A glutamate on one of the target's helices sits at the center of this binding site, with arginines, leucines and a histidine around it. The target is a response regulator transcription factor from Streptomyces, possibly just one domain of it, and the binder is a 126-residue nanobody.

Target sequence: MRELSAREREIAHLVGRGLTNKEIGKELFVSSKTVEQHLSHVYEKLALTNRRELRDHVQRGILTQGN

Starting nanobody: QVQLQESGGGLVQAGGSLRLSCAASERTRSAAYMGWFRQGPGKEREFAAAIHRRIGLAYYADSVKGRFTISRDNDKNTVYLQMNSLKPDDTAVYYCAAMDLSDDSTKFTVSDVKYWGQGTQVTVSS

The predicted pose of the binder on its target:
């Protein structure tokens, strides 16, 4: 499994909470476009295809363990 | 002028627990993370734990994962480190830190730290 950056872990965590890209951007002081770019890298690093798969992984606790 | 103030250090037997606190001044609010570094005898200062101050996501060094828990109280601008199952190797001065990371960082290092606390001694005896 490729290592996620801190920002990528934060975005994944907020997706697991059900936040939209706009809401995530507000929490992290970045644009929704920037959130979308980070999500693209998250999907690639975790071999996921979409937001639903990411939410499932986070809610099962797979991603919330820190390093 | 002290921007970060640690408390809760002390002497404890192996297997025991301690809870550290760090109160932060308003000046530190610009830093997105708070956390703890530690420096054991003859060792370099190393990362132990951090928490994102807005969203509450926690990060741990492998050496403390599962034994230490970081938490926050935003109303008091304070973070806590609950240290369980302490080992002699956990003996160190524990420094509170307020820090930022670049978007592509995967690790917390001393160079990320904007504000340091004074340090509090934790000694774990056998």
């Amino acid at each position: 499994m490729r290592e996620l950056s801190a920002r990528e872990r934060e975005i994944a965590h907020l997706v697991g909470r059900g936040l939209t890209n706009k809401e995530i951007g507000k929490e992290l002081f970045v644009s929704s476009k920037t959130v979308e770019q980070h999500l693209s890298h998250v999907y690639e690093k975790l071999a996921l295809t979409n937001r639903r798969e990411l939410r499932d992984h986070v809610q099962r606790g797979i991603l919330t363990q820190g390093n | 002028q002290v921007q970060l103030q640690e408390s809760g250090g002390g002497l404890v037997q192996a297997g025991g627990s301690l809870r550290l606190s760090c109160a932060a001044s308003e000046r530190t609010r610009s830093a997105a993370y708070m956390g703890w570094f530690r420096q054991g005898p003859g060792k370099e200062r190393e990362f132990a734990a951090a928490i994102h101050r807005r969203i509450g996501l926690a990060y741990y060094a492998d050496s403390v994962k599962g034994r230490f828990t970081i938490s926050r109280d935003n109303d008091k601008n304070t973070v806590y480190l609950q240290m369980n199952s302490l080992k002699p190797d956990d003996t160190a001065v524990y420094y509170c830190a307020a820090m930022d990371l670049s978007d592509d960082s995967t690790k917390f290092t001393v160079s990320d730290v904007k504000y340091w606390g004074q340090g509090t001694q934790v000694t774990v005896s056998s």

Numbering runs sequentially along each chain and follows no antibody scheme. That glutamate is the target's E10, and the nanobody's CDR1 and CDR2 loops gather around it while CDR3 reaches toward the target's S5, A6 and R7. Every structure and outcome here is a computed prediction, and none is a lab measurement.

Mutations are always in the nanobody. Each variant is built from the best design so far, called the parent, and compared with it.

## Variant 1: Y33G, S105A, T106K

In CDR1, Y33 hydrogen-bonds to the target's E10 and rests against it. In CDR3, S105 makes a backbone hydrogen bond with the target's A6, and T106 touches the target's S5. With all three mutated, predicted binding drops sharply, and no reliable pose emerges. Glycine removes the tyrosine's ring and hydroxyl, a plausible cause, though the three changes can't be separated.

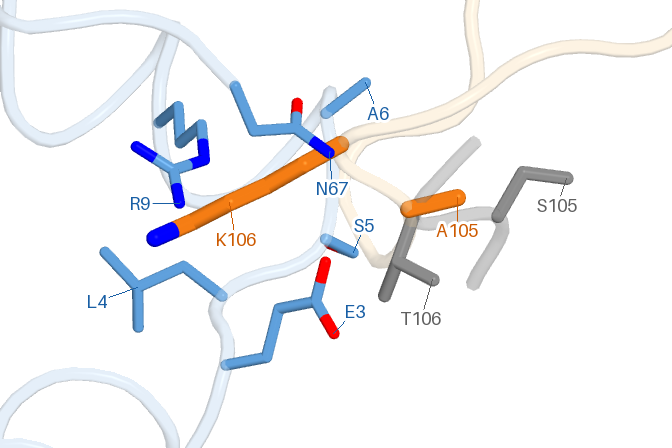
T106K and S105A laid onto the parent's pose near the target's S5, A6 and R9, with old side chains gray, new ones orange and target residues blue. In every panel, a dashed line is a polar contact in that particular model; the description keeps to bonds found in a majority of the models.

## Variant 2: K114I

K114, in CDR3, has no lasting contact with the target. Swapping it for isoleucine looks neutral for predicted binding, so the parent stays. I114 doesn't engage the target either, and a new contact between the nanobody's F108 and the target's N67 brings no evident benefit.

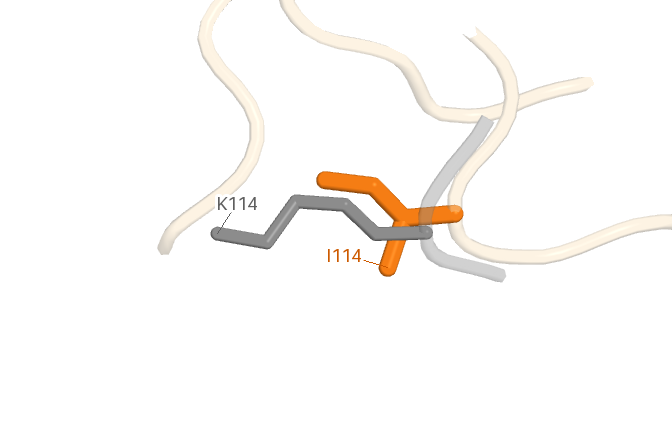
K114I, with no target residue close enough to draw.

## Variant 3: D104E

D104, also in CDR3, only grazes the target's S5. The nanobody carrying D104E matches the parent in modelled binding and is not kept. Glutamate holds the same charge on a longer side chain and makes the same glancing contact.

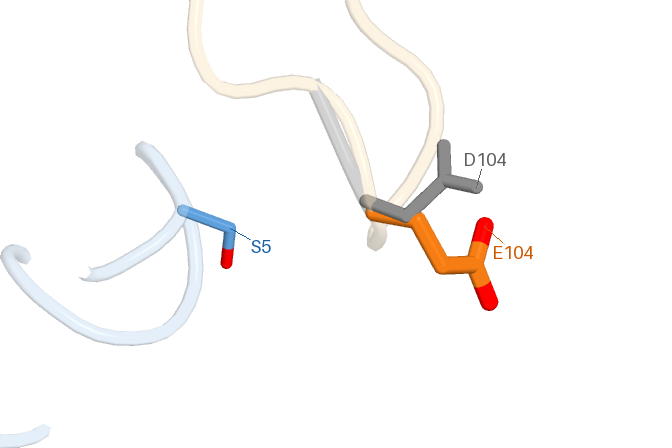
D104E beside the target's S5.

## Variant 4: Y33L, I55L, D103E

Y33 holds the target's E10, and I55 in CDR2 lies against the target's E10 and L14. D103 in CDR3 forms a salt bridge with the target's R7, leans on its H38 and hydrogen-bonds through the backbone to its S5. Predicted binding is badly impaired, with no dependable pose. Two of these swaps look conservative, but all three disturb interface residues, and any could be responsible.

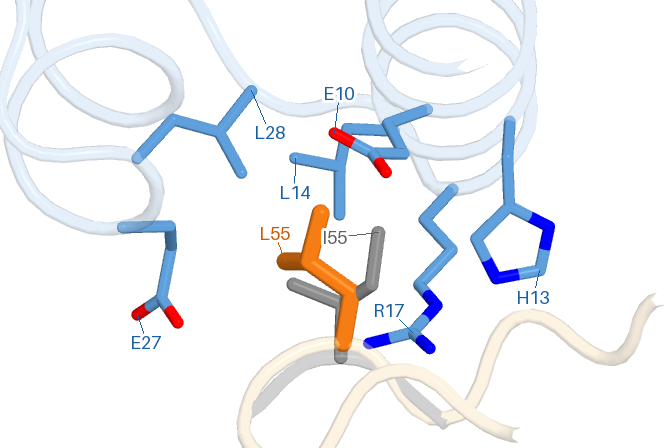
I55L laid onto the parent's pose, near the target's E10, L14 and L28.

## Variant 5: I55V, D103F, S105N

These mutations alter I55's packing against the target's E10 and L14, D103's pairing with the target's R7, and S105 beside the target's A6. Predicted binding falls, and the pose is too uncertain to read. Valine offers less packing surface and phenylalanine can't form a salt bridge, so either may contribute, as may the asparagine.

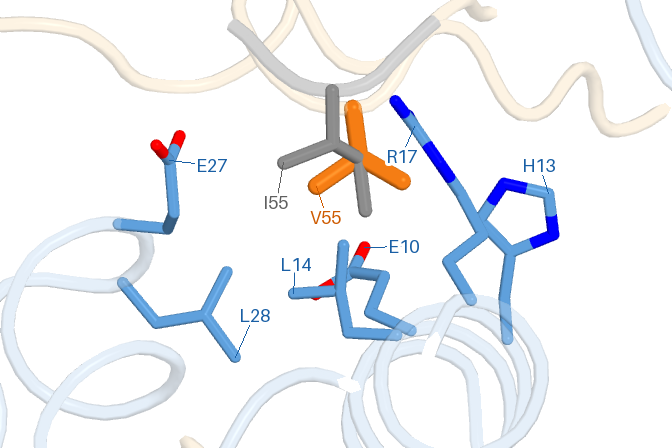
I55V among the target's E10, H13, L14 and L28.

## Variant 6: L57Y

L57, in CDR2, lies across the target's R9, E10 and H13. Tyrosine here appears to help predicted binding, and this variant becomes the parent.

Y57 covers the same residues, probably more fully, since a flat ring suits both a histidine and the long stems of charged side chains. Nearby, the nanobody's H52 now touches the target's L28 and its Y59 settles against the target's E10, while its T106 leaves the target's S5.

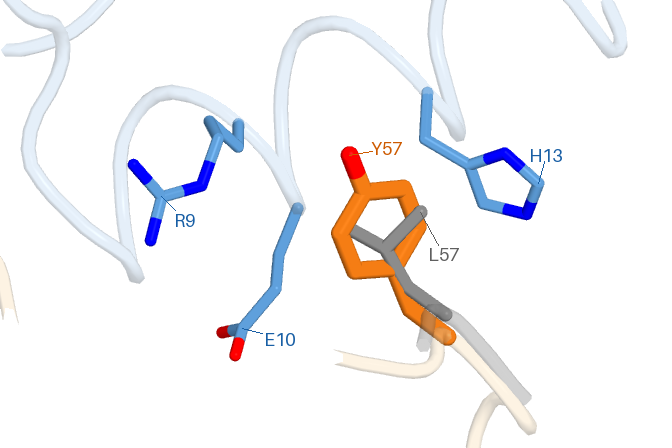
L57Y against the target's R9, E10 and H13.

## Variant 7: L101Y

L101, in CDR3, just brushes the target's A6. With L101Y, the nanobody is predicted to bind far less well than the parent, and it has no convincing pose. So faint a contact doesn't explain the loss. The larger ring may crowd the interface or reshape the loop.

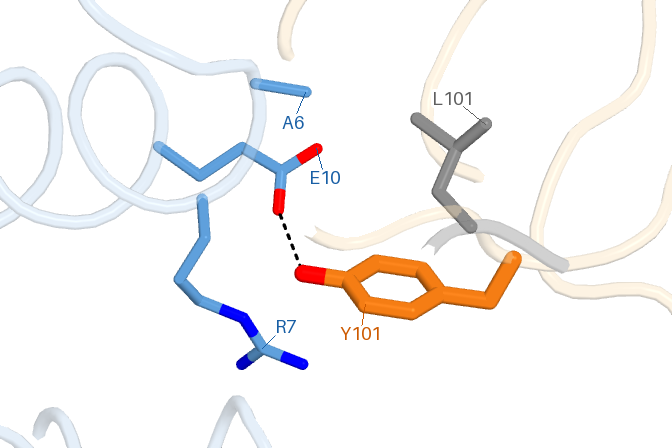
L101Y near the target's A6, R7 and E10.

## Variant 8: R54Y, I55W, D103S

R54, in CDR2, forms a salt bridge and a hydrogen bond with the target's E27 and rests on its F29. I55 nestles among the target's E10, L14 and L28, while D103 engages the target's S5, R7 and H38. Modelled binding is severely weakened, leaving no trustworthy pose. The variant gives up charge pairing at both ends of the site and adds bulk between them, so no single cause stands out.

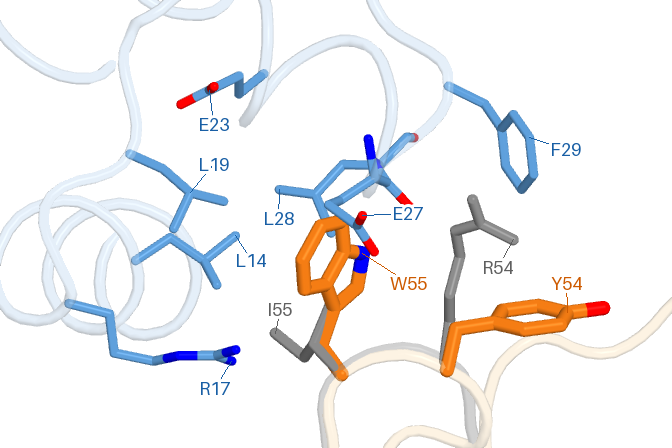
I55W and R54Y laid onto the parent's pose, near the target's L14, E27, L28 and F29.

## Variant 9: I55L

This time I55, packed against the target's E10, L14 and L28, changes alone. Predicted binding drops steeply, and no reliable pose is found. Leucine is the same size as isoleucine and similarly hydrophobic, but it branches one carbon farther out. The position therefore seems to need a particular shape.

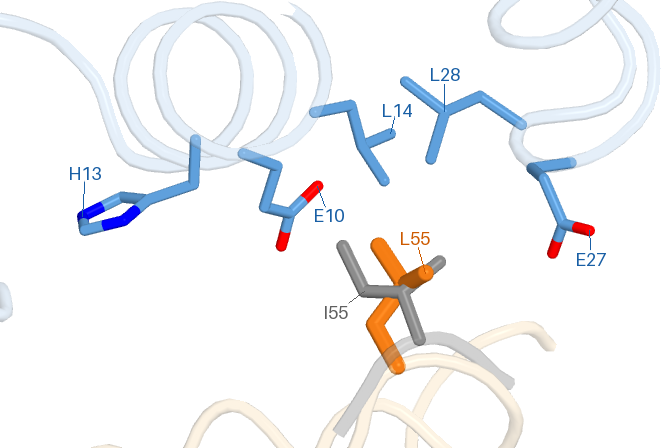
I55L beside the target's E10, L14 and L28.

## Variant 10: Y57N

Y57 spreads over the target's R9, E10 and H13. Asparagine in its place seems to hurt predicted binding badly, and the pose becomes uncertain. A short polar side chain probably can't cover the surface that leucine spans and tyrosine appears to span better.

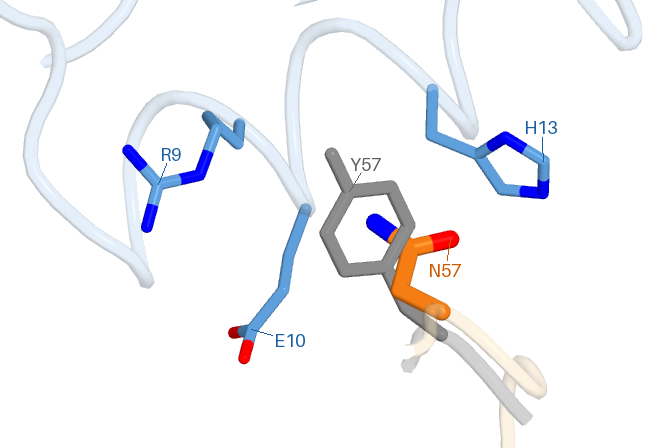
Y57N facing the target's R9, E10 and H13.

## Variant 11: M34L, S102D, S105A

Neither M34 in CDR1 nor S102 in CDR3 keeps contact with the target, while S105 bonds to the target's A6 backbone to backbone. This variant outperforms the parent in predicted binding, and all three mutations carry forward.

A105 retains the backbone bond, which needs no serine hydroxyl, and L34 and D102 stay clear of the target. The contacts don't explain the gain, which might come from loop shape or overall charge.

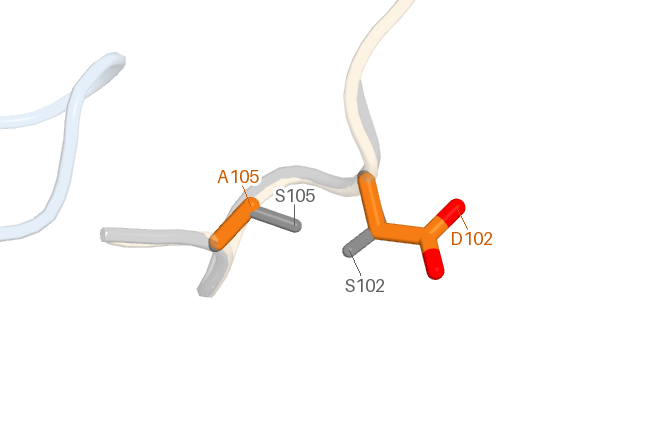
S105A and S102D, with no target residue near enough to draw.

## Variant 12: A32E, H52N, D104S

A32 in CDR1 makes no steady contact, H52 in CDR2 touches the target's L28, and D104 skims the target's S5. Predicted binding is improved, making this the new parent.

E32 forms a salt bridge with the target's R7, though it also sits near the like charge of the target's E10. N52 hydrogen-bonds to that glutamate and packs against it, while S104 remains marginal. The nanobody's R54 trades its bonds to the target's E27 for a hydrogen bond to the target's L28 backbone. The new polar contacts of E32 and N52 are likely contributors, but neither is tested alone.

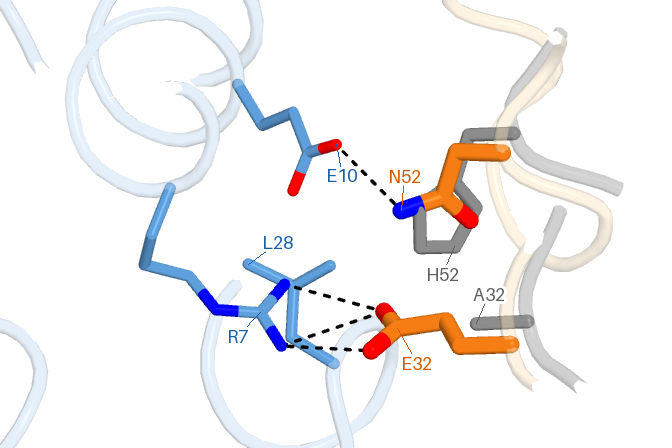
H52N and A32E near the target's R7, E10 and L28.

## Variant 13: Y33L, R54S, Y57F

Y33 bonds to the target's E10, R54 reaches its L28 and F29, and Y57 covers its R9, E10 and H13. With these mutations, predicted binding falls a long way.

F57 keeps the tyrosine's packing partners, but L33 hardly reaches the target's E10 and S54 only grazes its E27. The lost hydrogen bonds at 33 and 54 are the likelier causes, and new packing of the nanobody's L101 against the target's A6 and R7 doesn't compensate.

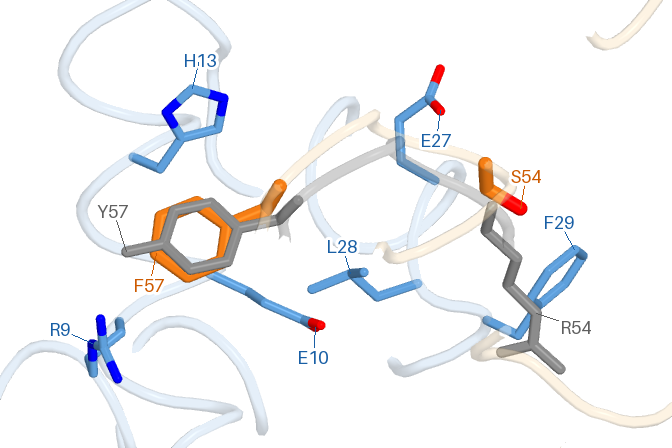
Y57F and R54S near the target's R9, H13, E27 and F29.

## Variant 14: N52S, Y57L, A105S

N52 hydrogen-bonds to the target's E10, Y57 lies over its R9, E10 and H13, and A105 pairs with its A6 backbone. This set looks very damaging to predicted binding.

L57 and S105 keep their partners, but S52 seems too short to hold the target's E10. The nanobody's R54 also loses its bond to the target's L28, and its Y59 stops packing on the target's E10. A looser grip on the glutamate may be the main problem.

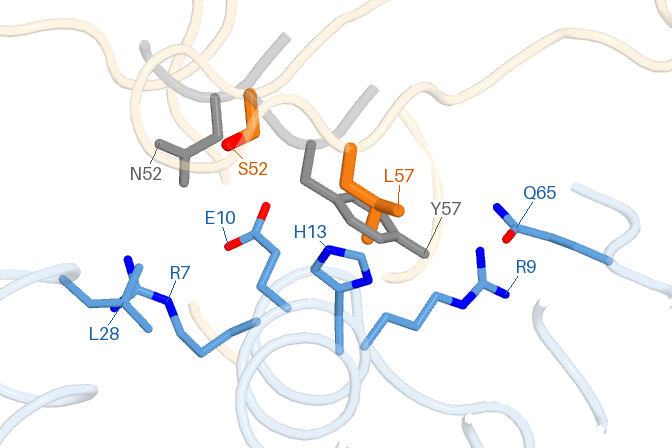
Y57L and N52S around the target's R9, E10, H13 and L28.

## Variant 15: Y33K, D103Y, S104R

Y33 holds the target's E10, D103 pairs with its R7, and S104 brushes its S5. The variant falls far short of the parent in modelled binding and has no dependable pose. A lysine could in principle pair with the glutamate, but nothing here suggests it does. Removing an acid and adding positive charges near the target's R7 may also be costly.

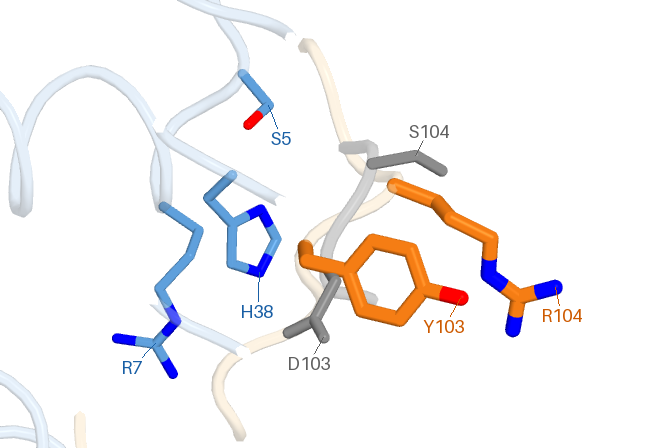
D103Y and S104R laid onto the parent's pose, near the target's S5, R7 and H38.

## Variant 16: D103Y

Here only D103 changes, the residue contacting the target's S5, R7 and H38. Predicted binding is impaired, though less than in variant 15.

Y103 keeps the backbone bond to the target's S5 and the packing on its H38, but the salt bridge to its R7 is gone. The nanobody's R54 also lets go of the target's L28. The missing negative charge is the most direct explanation.

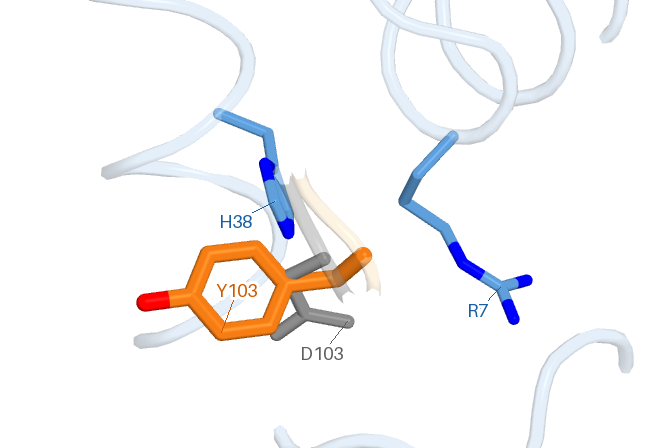
D103Y beside the target's R7 and H38.

## Variant 17: Y33S, N52Q, D103T

Y33 and N52 both hydrogen-bond to the target's E10, and D103 pairs with its R7. Predicted binding plunges, with no credible pose. All three replacements can still form hydrogen bonds, which suggests that reach and charge matter beyond polarity alone.

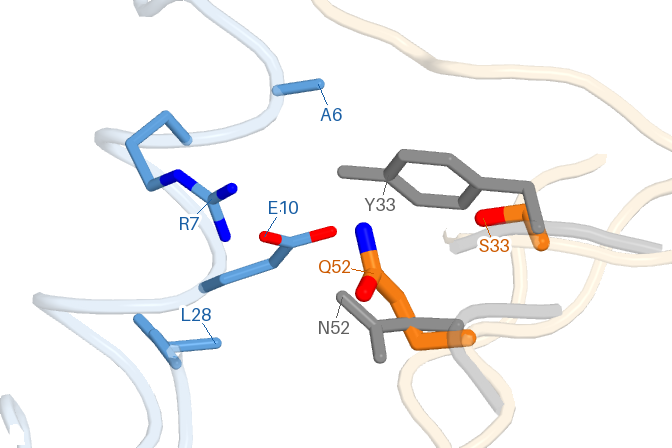
N52Q and Y33S laid onto the parent's pose, near the target's R7, E10 and L28.

## Variant 18: N52H, Y57L, K107T

N52 bonds to the target's E10, Y57 covers its R9, E10 and H13, and K107 in CDR3 has no stable contact. Together the mutations appear to hurt predicted binding.

H52 packs against the target's E10 and L28 without the hydrogen bond, L57 keeps the same partners, and T107 stays clear. The nanobody's I55 loses the target's L28, and its R54 switches its hydrogen bond back to the target's E27. The result fits a preference for N52 and Y57, without separating them.

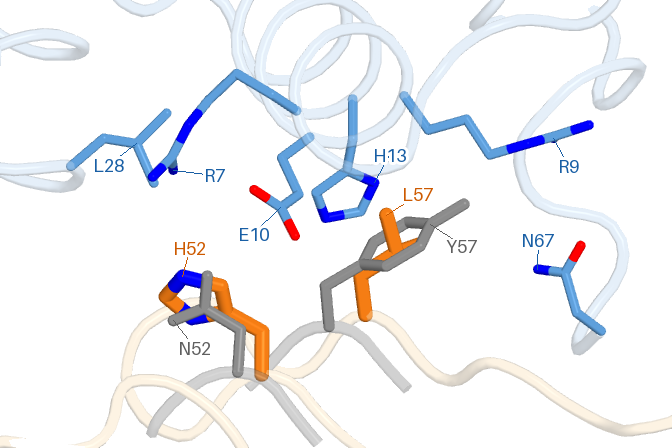
Y57L and N52H near the target's R9, E10, H13 and L28.

## Variant 19: E32A, A105S, T109G

E32 pairs with the target's R7, A105 bonds to its A6 backbone, and T109 in CDR3 has no lasting contact. This nanobody trails the parent by a wide margin in predicted binding.

A32 loses the salt bridge, S105 keeps the backbone bond, and G109 stays out of contact. The nanobody's R54 leaves the target's L28 and regains its salt bridge to the target's E27, evidently without making up the difference. Losing E32 is the most visible suspect, though serine or glycine could also unsettle CDR3.

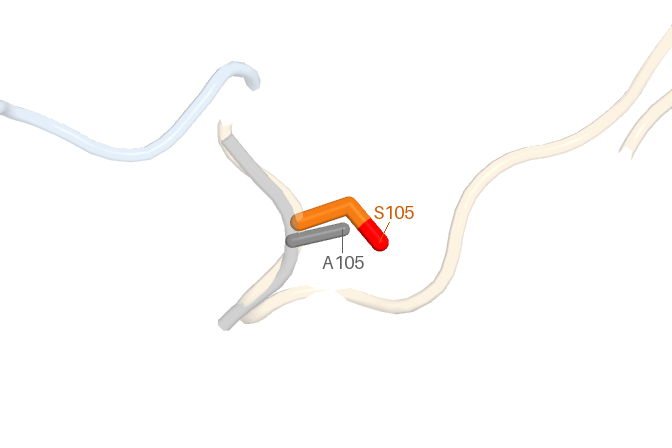
A105S, with no target residue close enough to draw.

## What this target wants

The best design is variant 12, which carries A32E, M34L, H52N, L57Y, S102D, D104S and S105A. It is predicted to bind far better than the starting nanobody, with a confidently modelled interface.

Final nanobody: QVQLQESGGGLVQAGGSLRLSCAASERTRSAEYLGWFRQGPGKEREFAAAINRRIGYAYYADSVKGRFTISRDNDKNTVYLQMNSLKPDDTAVYYCAAMDLDDSATKFTVSDVKYWGQGTQVTVSS

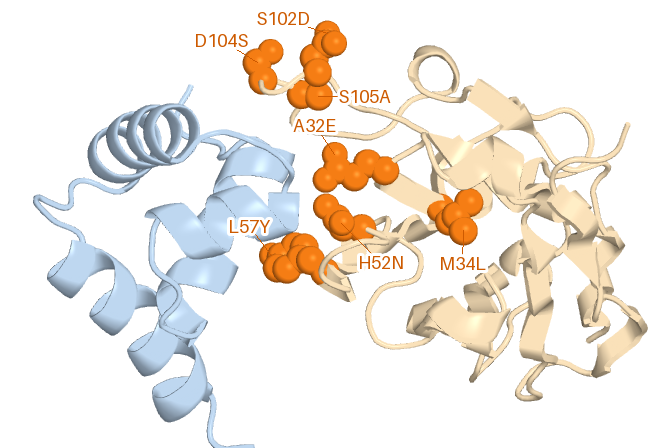
The whole final complex, with the target pale blue, the nanobody pale orange and side chains that differ from the start as orange spheres.

The predictions favor surrounding the target's E10 with neutral hydrogen-bond donors, here the nanobody's Y33, N52 and Y59. Every variant that replaces Y33 or N52 does worse, although always alongside other mutations. They also favor acids facing the target's R7, with direct evidence for D103 and suggestive evidence for E32.

In CDR2, the predictions favor a broad side chain at 57 over the target's R9, E10 and H13, with tyrosine ahead of leucine and asparagine far behind. At 55 they favor isoleucine against the target's L14 and L28. R54 is present in every improved design, though its salt bridge to the target's E27 seems dispensable.

In CDR3, the backbones at 103 and 105 bond to the target's S5 and A6, and the best design has alanine at 105. Positions 104 and 114 tolerate some change. On these predictions, the things to avoid are a bulky ring at 101, a small polar residue at 57, loss of the acids near the target's R7, and even a swap as mild as leucine at 55.